How does a nanobody grip a surface that mixes positive charges, aromatic rings and exposed backbone? Each calls for different chemistry, and a single loop may have to meet several at once. The target here is a bacterial DUF4202 domain-containing protein. Nothing has been measured: all structures and outcomes are computed predictions.

Target sequence: MTSSRLTAVLCAIDKINSEDPNQTLVNGHPQANELLYGQYMTSCLEQYFPQSNELLQIAVRAQHIKRWDLKRTEFDEGKAGYYQWRISQGKFHAELTKSLMLENDYSEHEAELTACILRKEQLKTNANTQTLEDVACLVFLQYYFDAFAAKYTEADNEAKIIRIVKKTWGKMSARGHEIALSLTLPNHLATLVGKALAD

Starting nanobody: QVQLQESGGGLVQAGGSLRLSCAASGSILNGLAVGWYRQAPGKQRELLASIDVRGKAEYADSVKDRFTISRDNAKNTVYLQINSLKPEDTAVYYCNSLDLEEDLDFDTYWGQGTQVTVSS

Modelled complex:
């Protein structure tokens, strides 16, 4: 049973993300990308981590809140600019989510705990932060891996795909690995995952 | 640094056809997924068709019988063939490209748009 304050925050997140100008076609219907991402994150959490508390439910829905608004092009090219952009995104997502929570009857402490999860703080000691990472990795494998892999369809690019799968695998907990192995993937993707794990 | 330029719009009578082009400079579209969108006055921009790097096309239900997206990697160009045009297809048409990076980070690039006006 979802509480009224939880529903209000999730609806506020969705209202914001419905404005994403970038879209994907789902069954012939355009969907705002970050709205769709939040829905996939929540569905994954509900299916595989059904006892998750309200703060984690908010965090997974808000992971990419308004992500398109802080553009990569506002930051310097190269790795240093990329890391600055990533840090700024995490801070932006966390602060916007805190604001929505404070407007909807969550305490400052609850909002800050959620912000810590969104910034991926204390990954080694905070089970909620690890679960967020597991969910993000599972959503990537299930919904985004095919589009990513398509960039690297030539044989000499396969090693790059395998490296990314290994990186994704290394971020997940043992529970995340069990779930990932249970996913039904298209055959060509399952083959790439198998190669990455055998190595 | 990717710059996209749409072309091929114009005034056409209902039932007519146009071929829109999305050409890139500063980078190669070959490694990028491309989408065609439109925006009618007072409405939100909507995705009509997309094509991935392998040439797999997807279409919105509203246009799938009338529109065809294709890519010509040798010319660094993506096309949208728009047939059986109706006055309600009047809009500015935009192309967009997506460069998916590691860790689900990606850059998006938009063109400036090309006007399509369909008269009855």
């Amino acid at each position: 049973m979802t509480s009224s304050r939880l529903t209000a925050v999730l609806c506020a997140i969705d209202k914001i993300n419905s404005e994403d100008p970038n879209q994907t076609l789902v069954n012939g219907h355009p969907q705002a990308n970050e709205l769709l991402y939040g829905q996939y994150m929540t569905s994954c959490l509900e299916q595989y981590f059904p006892q998750s508390n309200e703060l984690l439910q908010i965090a997974v829905r808000a992971q990419h809140i308004k992500r398109w608004d802080l553009k990569r092009t506002e930051f310097d090219e190269g790795k240093a600019g990329y890391y600055q952009w990533r840090i700024s995104q995490g801070k932006f997502h966390a602060e916007l989510t805190k604001s929505l929570m404070l407007e909807n009857d969550y305490s400052e402490h609850e909002a800050e705990l959620t912000a810590c999860i969104l910034r991926k703080e204390q990954l080694k000691t905070n089970a909620n932060t690890q679960t967020l990472e597991d969910v993000a990795c599972l959503v990537f494998l299930q919904y985004y891996f095919d589009a990513f892999a398509a960039k690297y369809t030539e044989a000499d690019n396969e090693a790059k795909i395998i490296r990314i799968v290994k990186k994704t695998w290394g971020k997940m907990s043992a529970r995340g690995h069990e779930i990932a192995l249970s996913l039904t993937l298209p055959n060509h993707l399952a083959t790439l995952v198998g190669k990455a794990l055998a190595d | 640094q990717v710059q996209l330029q749409e072309s091929g719009g114009g005034l056409v009578q209902a039932g007519g056809s146009l071929r829109l082009s999305c050409a890139a400079s500063g980078s190669i579209l070959n490694g990028l997924a491309v989408g065609w969108y439109r925006q009618a006055p007072g409405k939100q921009r909507e995705l009509l068709a997309s094509i991935d790097v392998r040439g797999k096309a997807e279409y919105a239900d509203s246009v799938k019988d009338r529109f065809t997206i294709s890519r010509d990697n040798a010319k660094n160009t993506v096309y949208l063939q728009i047939n059986s045009l109706k006055p309600e297809d009047t809009a500015v048409y935009y192309c967009n490209s997506l460069d998916l990076e590691e860790d689900l980070d990606f850059d998006t690039y938009w063109g400036q748009g090309t006007q399509v006006t369909v008269s009855s």

Numbering runs sequentially along each chain, without an antibody scheme. Every mutation is in the binder, and each variant is compared with the working design, the best one so far.

## Variant 1: L104G

Q: In CDR3, L104 rests against the target's Y37, F140 and Y144. What follows when L104G removes its side chain?

A: Predicted affinity increases, and L104G enters the working design. Glycine only grazes those rings and target H64, but the surroundings adjust. Binder N96 and W110 gain hydrogen bonds to target N22, and binder F106 settles against target Y144, while binder D105 loses its packing with target Y82. A smaller, more flexible residue probably lets the loop seat better.

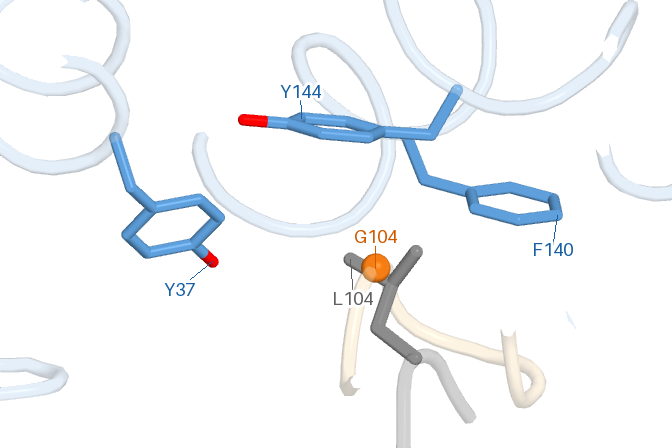
L104G beside target Y37, F140 and Y144, with the old side chain in gray, the new residue in orange and the target in blue. Dashes in these pictures mark polar contacts in a single prediction; the discussion ignores those that don't recur across predictions.

## Variant 2: G104D

Q: Binder G104 lightly brushes target Y37, H64, F140 and Y144. How does adding a carboxylate with G104D fare?

A: Computed binding goes down sharply, so glycine stays. The aspartate forms a salt bridge with target R86 and a backbone hydrogen bond to target R67, and binder D105 regains its packing with target Y82. However, binder D103 loses its own bridge to R86. The new charge may merely displace an existing partner while crowding the loop.

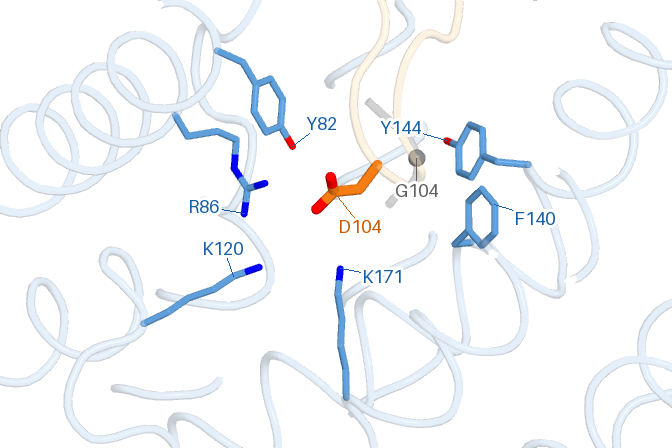
G104D with target Y82, R86, F140 and Y144.

## Variant 3: E58A

Q: E58, in CDR2, makes only glancing contact with target L25. What does shortening it with E58A do?

A: The prediction is essentially unchanged, and the mutation is set aside. Alanine sits against L25, a reasonable nonpolar match, but this contact seems to contribute little.

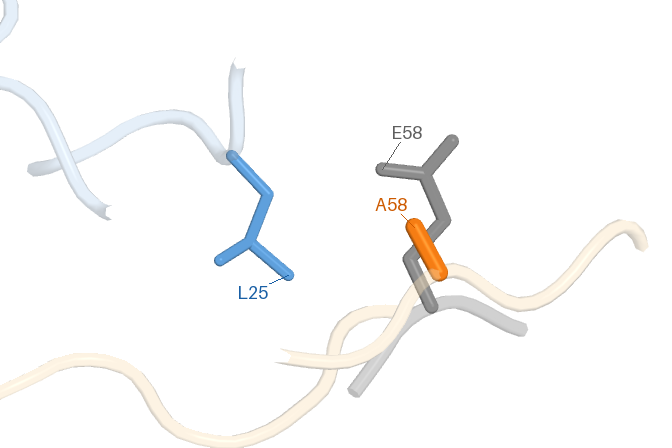
E58A next to target L25.

## Variant 4: E58D

Q: E58D shortens the same glutamate at the edge of target L25 but keeps its charge. What is the effect?

A: The variant comes out level in the prediction, and E58 remains. Aspartate also lies against L25. Leucine offers a carboxylate no partner, which may explain why neither length nor charge has mattered here.

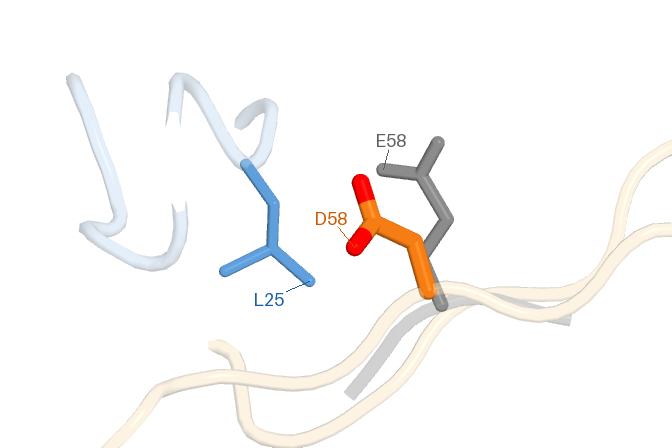
E58D next to target L25.

## Variant 5: Y109E

Q: The binder's Y109, in CDR3, leans on target T73. What happens when Y109E trades the ring for an acid?

A: The result is a large predicted loss, and tyrosine is retained. The modelled placement of this variant is too uncertain to read new contacts from it. The ring may support the interface or the loop's own shape, but the cause remains unresolved.

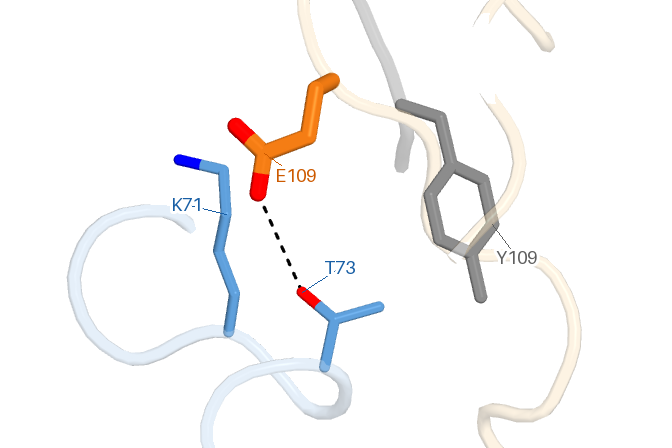
Y109E near target K71 and T73.

## Variant 6: L98Q

Q: L98, in CDR3, just reaches target N22 and N33. How does the polar replacement L98Q compare?

A: This variant is predicted to bind more tightly, and L98Q is carried forward. Glutamine makes a hydrogen bond to N33. An amide can both donate and accept such bonds, so it likely suits these asparagines better than a hydrocarbon does.

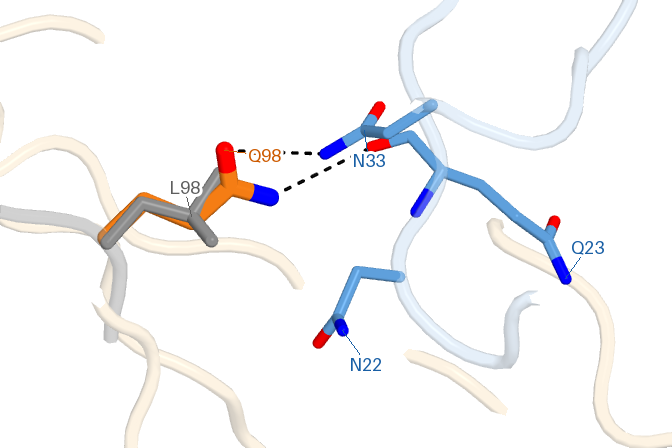
L98Q with target N22, Q23 and N33.

## Variant 7: E58A with Q98 present

Q: Binder E58 still skims target L25. What does E58A do now that the working design contains Q98?

A: Computed binding holds steady, so E58 stays. Alanine again nestles against L25, and the position appears just as indifferent in this background.

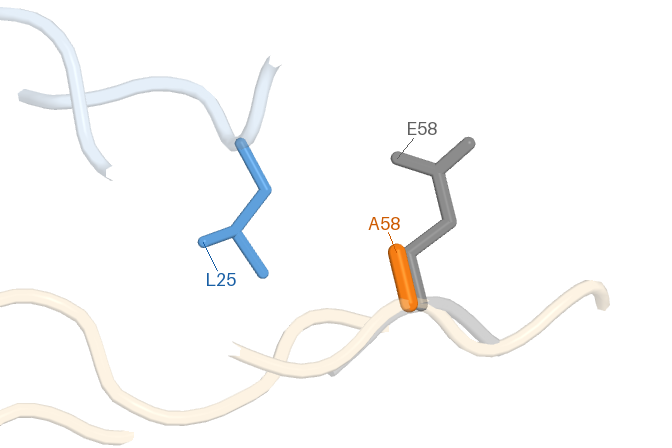
E58A beside target L25 in the design containing Q98.

## Variant 8: D103Y

Q: D103, in CDR3, lies against target R86 and forms salt bridges with it and with target K171. What comes of D103Y?

A: Predicted affinity hardly moves, and the mutation is not adopted. Tyrosine contacts target T168 and K171 and hydrogen-bonds to the lysine. These contacts may offset the lost bridges, or the bridges may have been worth little.

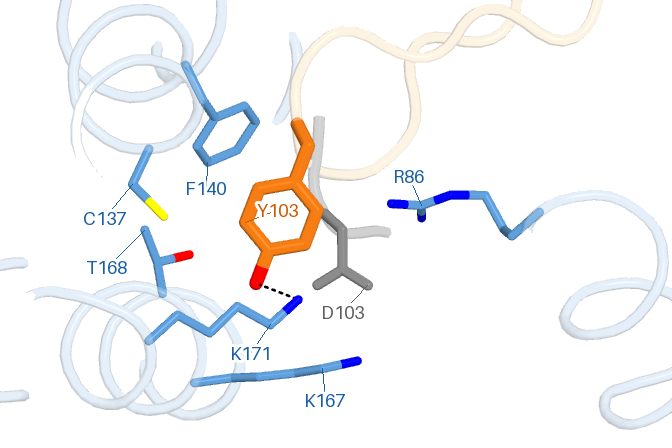
D103Y with target R86, T168 and K171, the old binder overlaid on the new pose.

## Variant 9: D99R and L100V

Q: In CDR3, D99 forms a salt bridge with target K151. L100 covers target A147 and F148, and its backbone hydrogen-bonds to K151. What do D99R and L100V do together?

A: There is no clear predicted gain or loss, and neither is kept. Valine preserves those leucine contacts. Arginine lies alongside K151, while binder E101 takes over the salt bridge. That handover may cushion the charge reversal, though the two mutations cannot be judged separately.

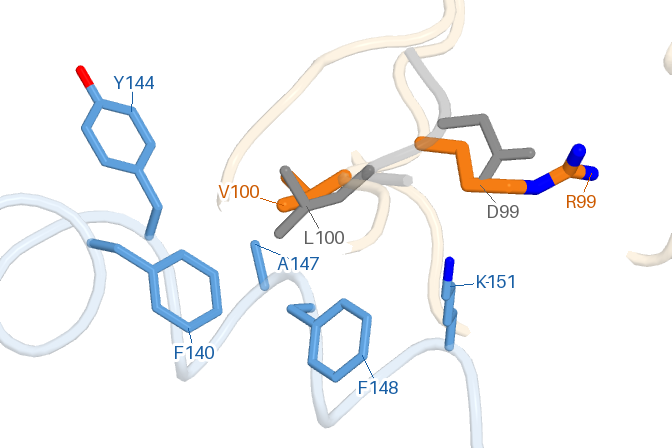
D99R and L100V with target A147, F148 and K151.

## Variant 10: G104Y

Q: In the working design, binder G104 is in faint contact with target F140. What if G104Y puts a ring there?

A: The variant falls far behind in the prediction, and glycine stays. Tyrosine does press against F140, so making contact is evidently not enough. Leucine, aspartate and tyrosine all trail glycine, suggesting that the loop needs either the space or the backbone freedom it provides.

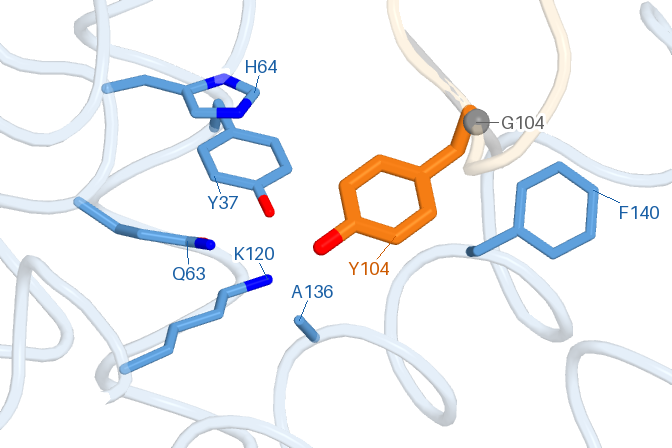
G104Y with target Y37, H64 and F140.

## Variant 11: D103S

Q: Binder D103 still pairs with target R86 and K171. How does the small, neutral replacement D103S fare?

A: Computed binding stays about the same, and D103 remains. Serine offers a hydrogen bond to K171 in place of the bridges. Since small and large neutral residues both serve, the charge appears dispensable.

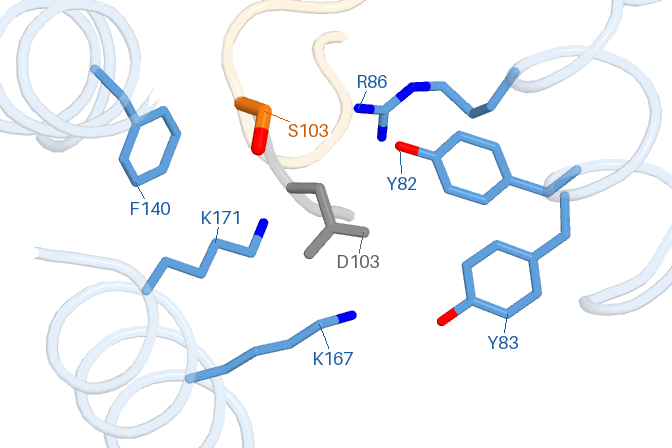
D103S with target R86, K167 and K171.

## Variant 12: V53P and D105S

Q: V53, in CDR2, touches target A150. D105, in CDR3, forms salt bridges with target R67 and R86, hydrogen-bonds to target Y82 and rests on target W85. What results from V53P with D105S?

A: The pair comes out ahead in the prediction, and both join the working design. Proline keeps the A150 contact, while serine lies against R67 and hydrogen-bonds to it. Binder D103 gains a bridge to R67 and gives up the one to target K171, and binder E102 gains contact with target F148. Proline may stiffen CDR2, or serine may ease repulsion in an acidic CDR3. Neither is tested alone, so the credit cannot be assigned.

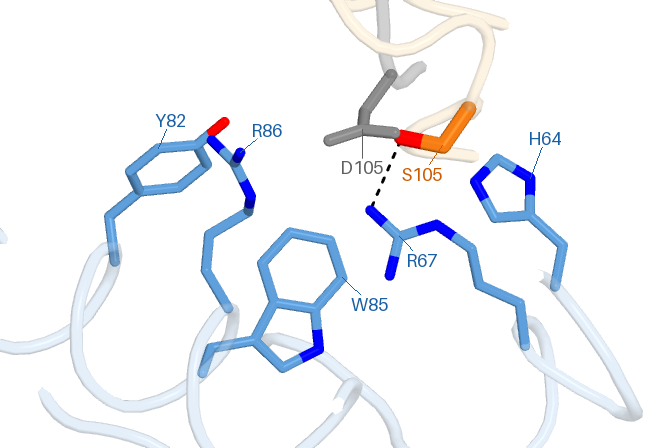
D105S with target R67, Y82, W85 and R86.

## Variant 13: E101G and E102D

Q: In CDR3, E101 grazes target Y82, F140 and F148. E102 lies against target F148 and I164 and forms a salt bridge with target K167. What is the effect of E101G with E102D?

A: Predicted affinity is much as before, and both glutamates stay. Glycine remains loosely near F140 and F148. Aspartate retains the contacts of E102 and adds F140, so the shorter acid probably does the same job.

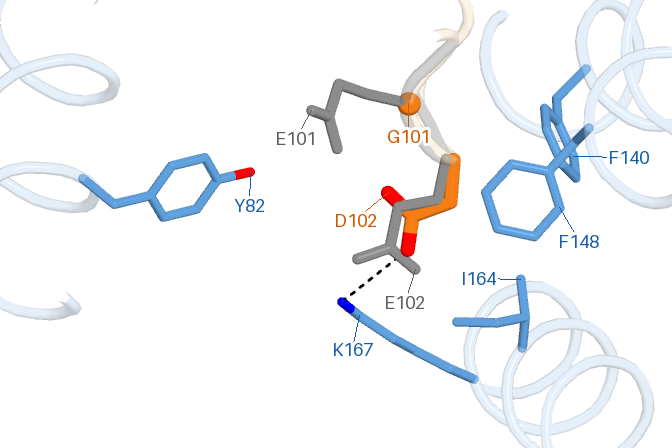
E101G and E102D with target F140, F148, I164 and K167.

## Variant 14: D103Q

Q: Binder D103 now forms salt bridges with target R67 and R86. What happens when D103Q substitutes a neutral amide?

A: The prediction shows a tie, so aspartate is retained. Glutamine makes only light contacts, including target H64, R86, F140 and K171, and binder E102 loses its packing with target F148. The bridges may earn little more than it costs to strip water from their charges.

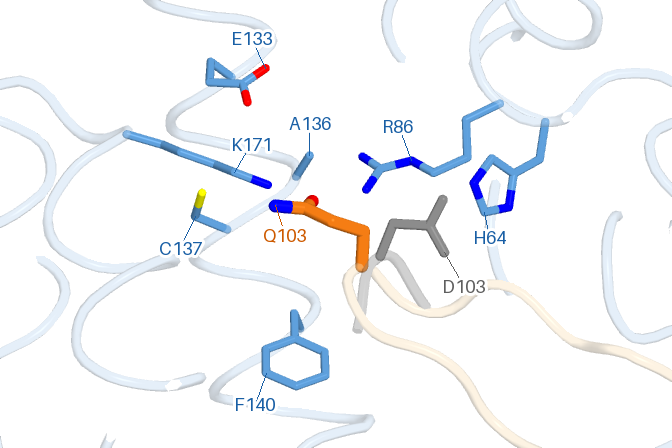
D103Q with target H64, R86, F140 and K171.

## Variant 15: L100E

Q: Binder L100 sits against target Y144, A147 and F148, with a backbone hydrogen bond to target K151. How does L100E compare?

A: It is predicted to bind far more weakly, so leucine stays. Glutamate keeps the A147, F148 and K151 contacts but loses Y144, and binder Q98 loses a hydrogen bond to the backbone of target Q23. Placing a charge on this largely nonpolar patch is probably costly, a problem the earlier valine would not face.

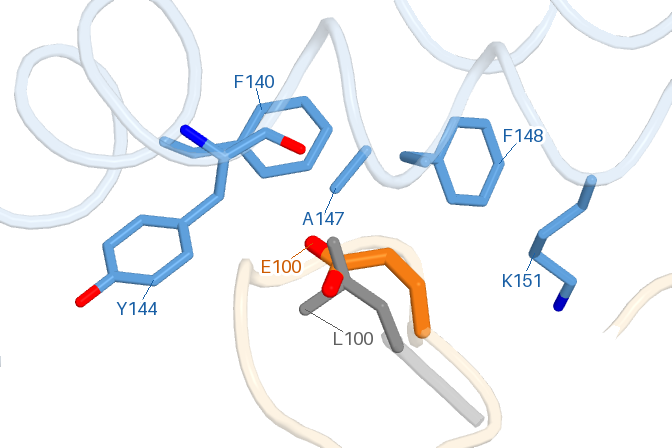
L100E with target Y144, A147, F148 and K151.

## What the target wants

The best design combines V53P, L98Q, L104G and D105S. Its predicted affinity is far above the starting nanobody's, and its interface is modelled with confidence.

Final nanobody: QVQLQESGGGLVQAGGSLRLSCAASGSILNGLAVGWYRQAPGKQRELLASIDPRGKAEYADSVKDRFTISRDNAKNTVYLQINSLKPEDTAVYYCNSQDLEEDGSFDTYWGQGTQVTVSS

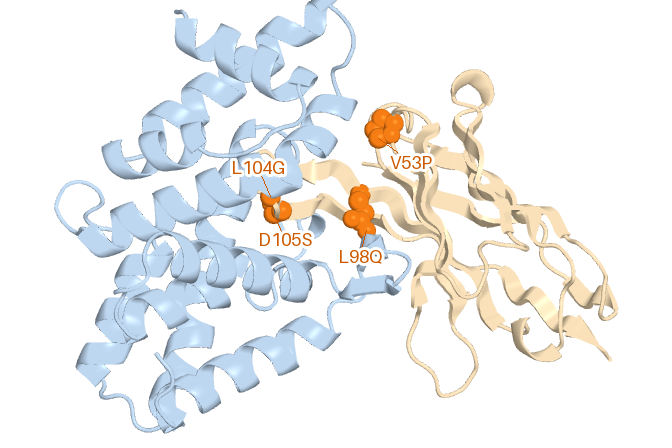
The final complex, with the target in pale blue, the binder in pale orange and side chains that differ from the start as orange spheres.

The predictions favor a CDR3 with a nonpolar residue at 100 against target Y144, A147 and F148, a polar amide at 98 for target N33 and Q23, and glycine at 104. They also favor keeping Y109, and taking P53 and S105 as a pair, beside target A150 and R67 respectively. Binder positions 58 and 103 accept every replacement tried, and either acid appears able to pair with target K167 from position 102.

Other modelled contacts are never tested by mutation. The binder's framework Y37, R45, L47 and D61 hold the target's Q23 to G28 stretch, largely through backbone hydrogen bonds. Binder N96, T108 and W110 bond to target N22, binder F106 meets target N33 and Y144, and binder R54 pairs with target D146.

The predictions argue against added side chains at 104 and against glutamate at 100 or 109. Although this target offers many positive charges, all three variants that add an acid to CDR3 bring large predicted losses.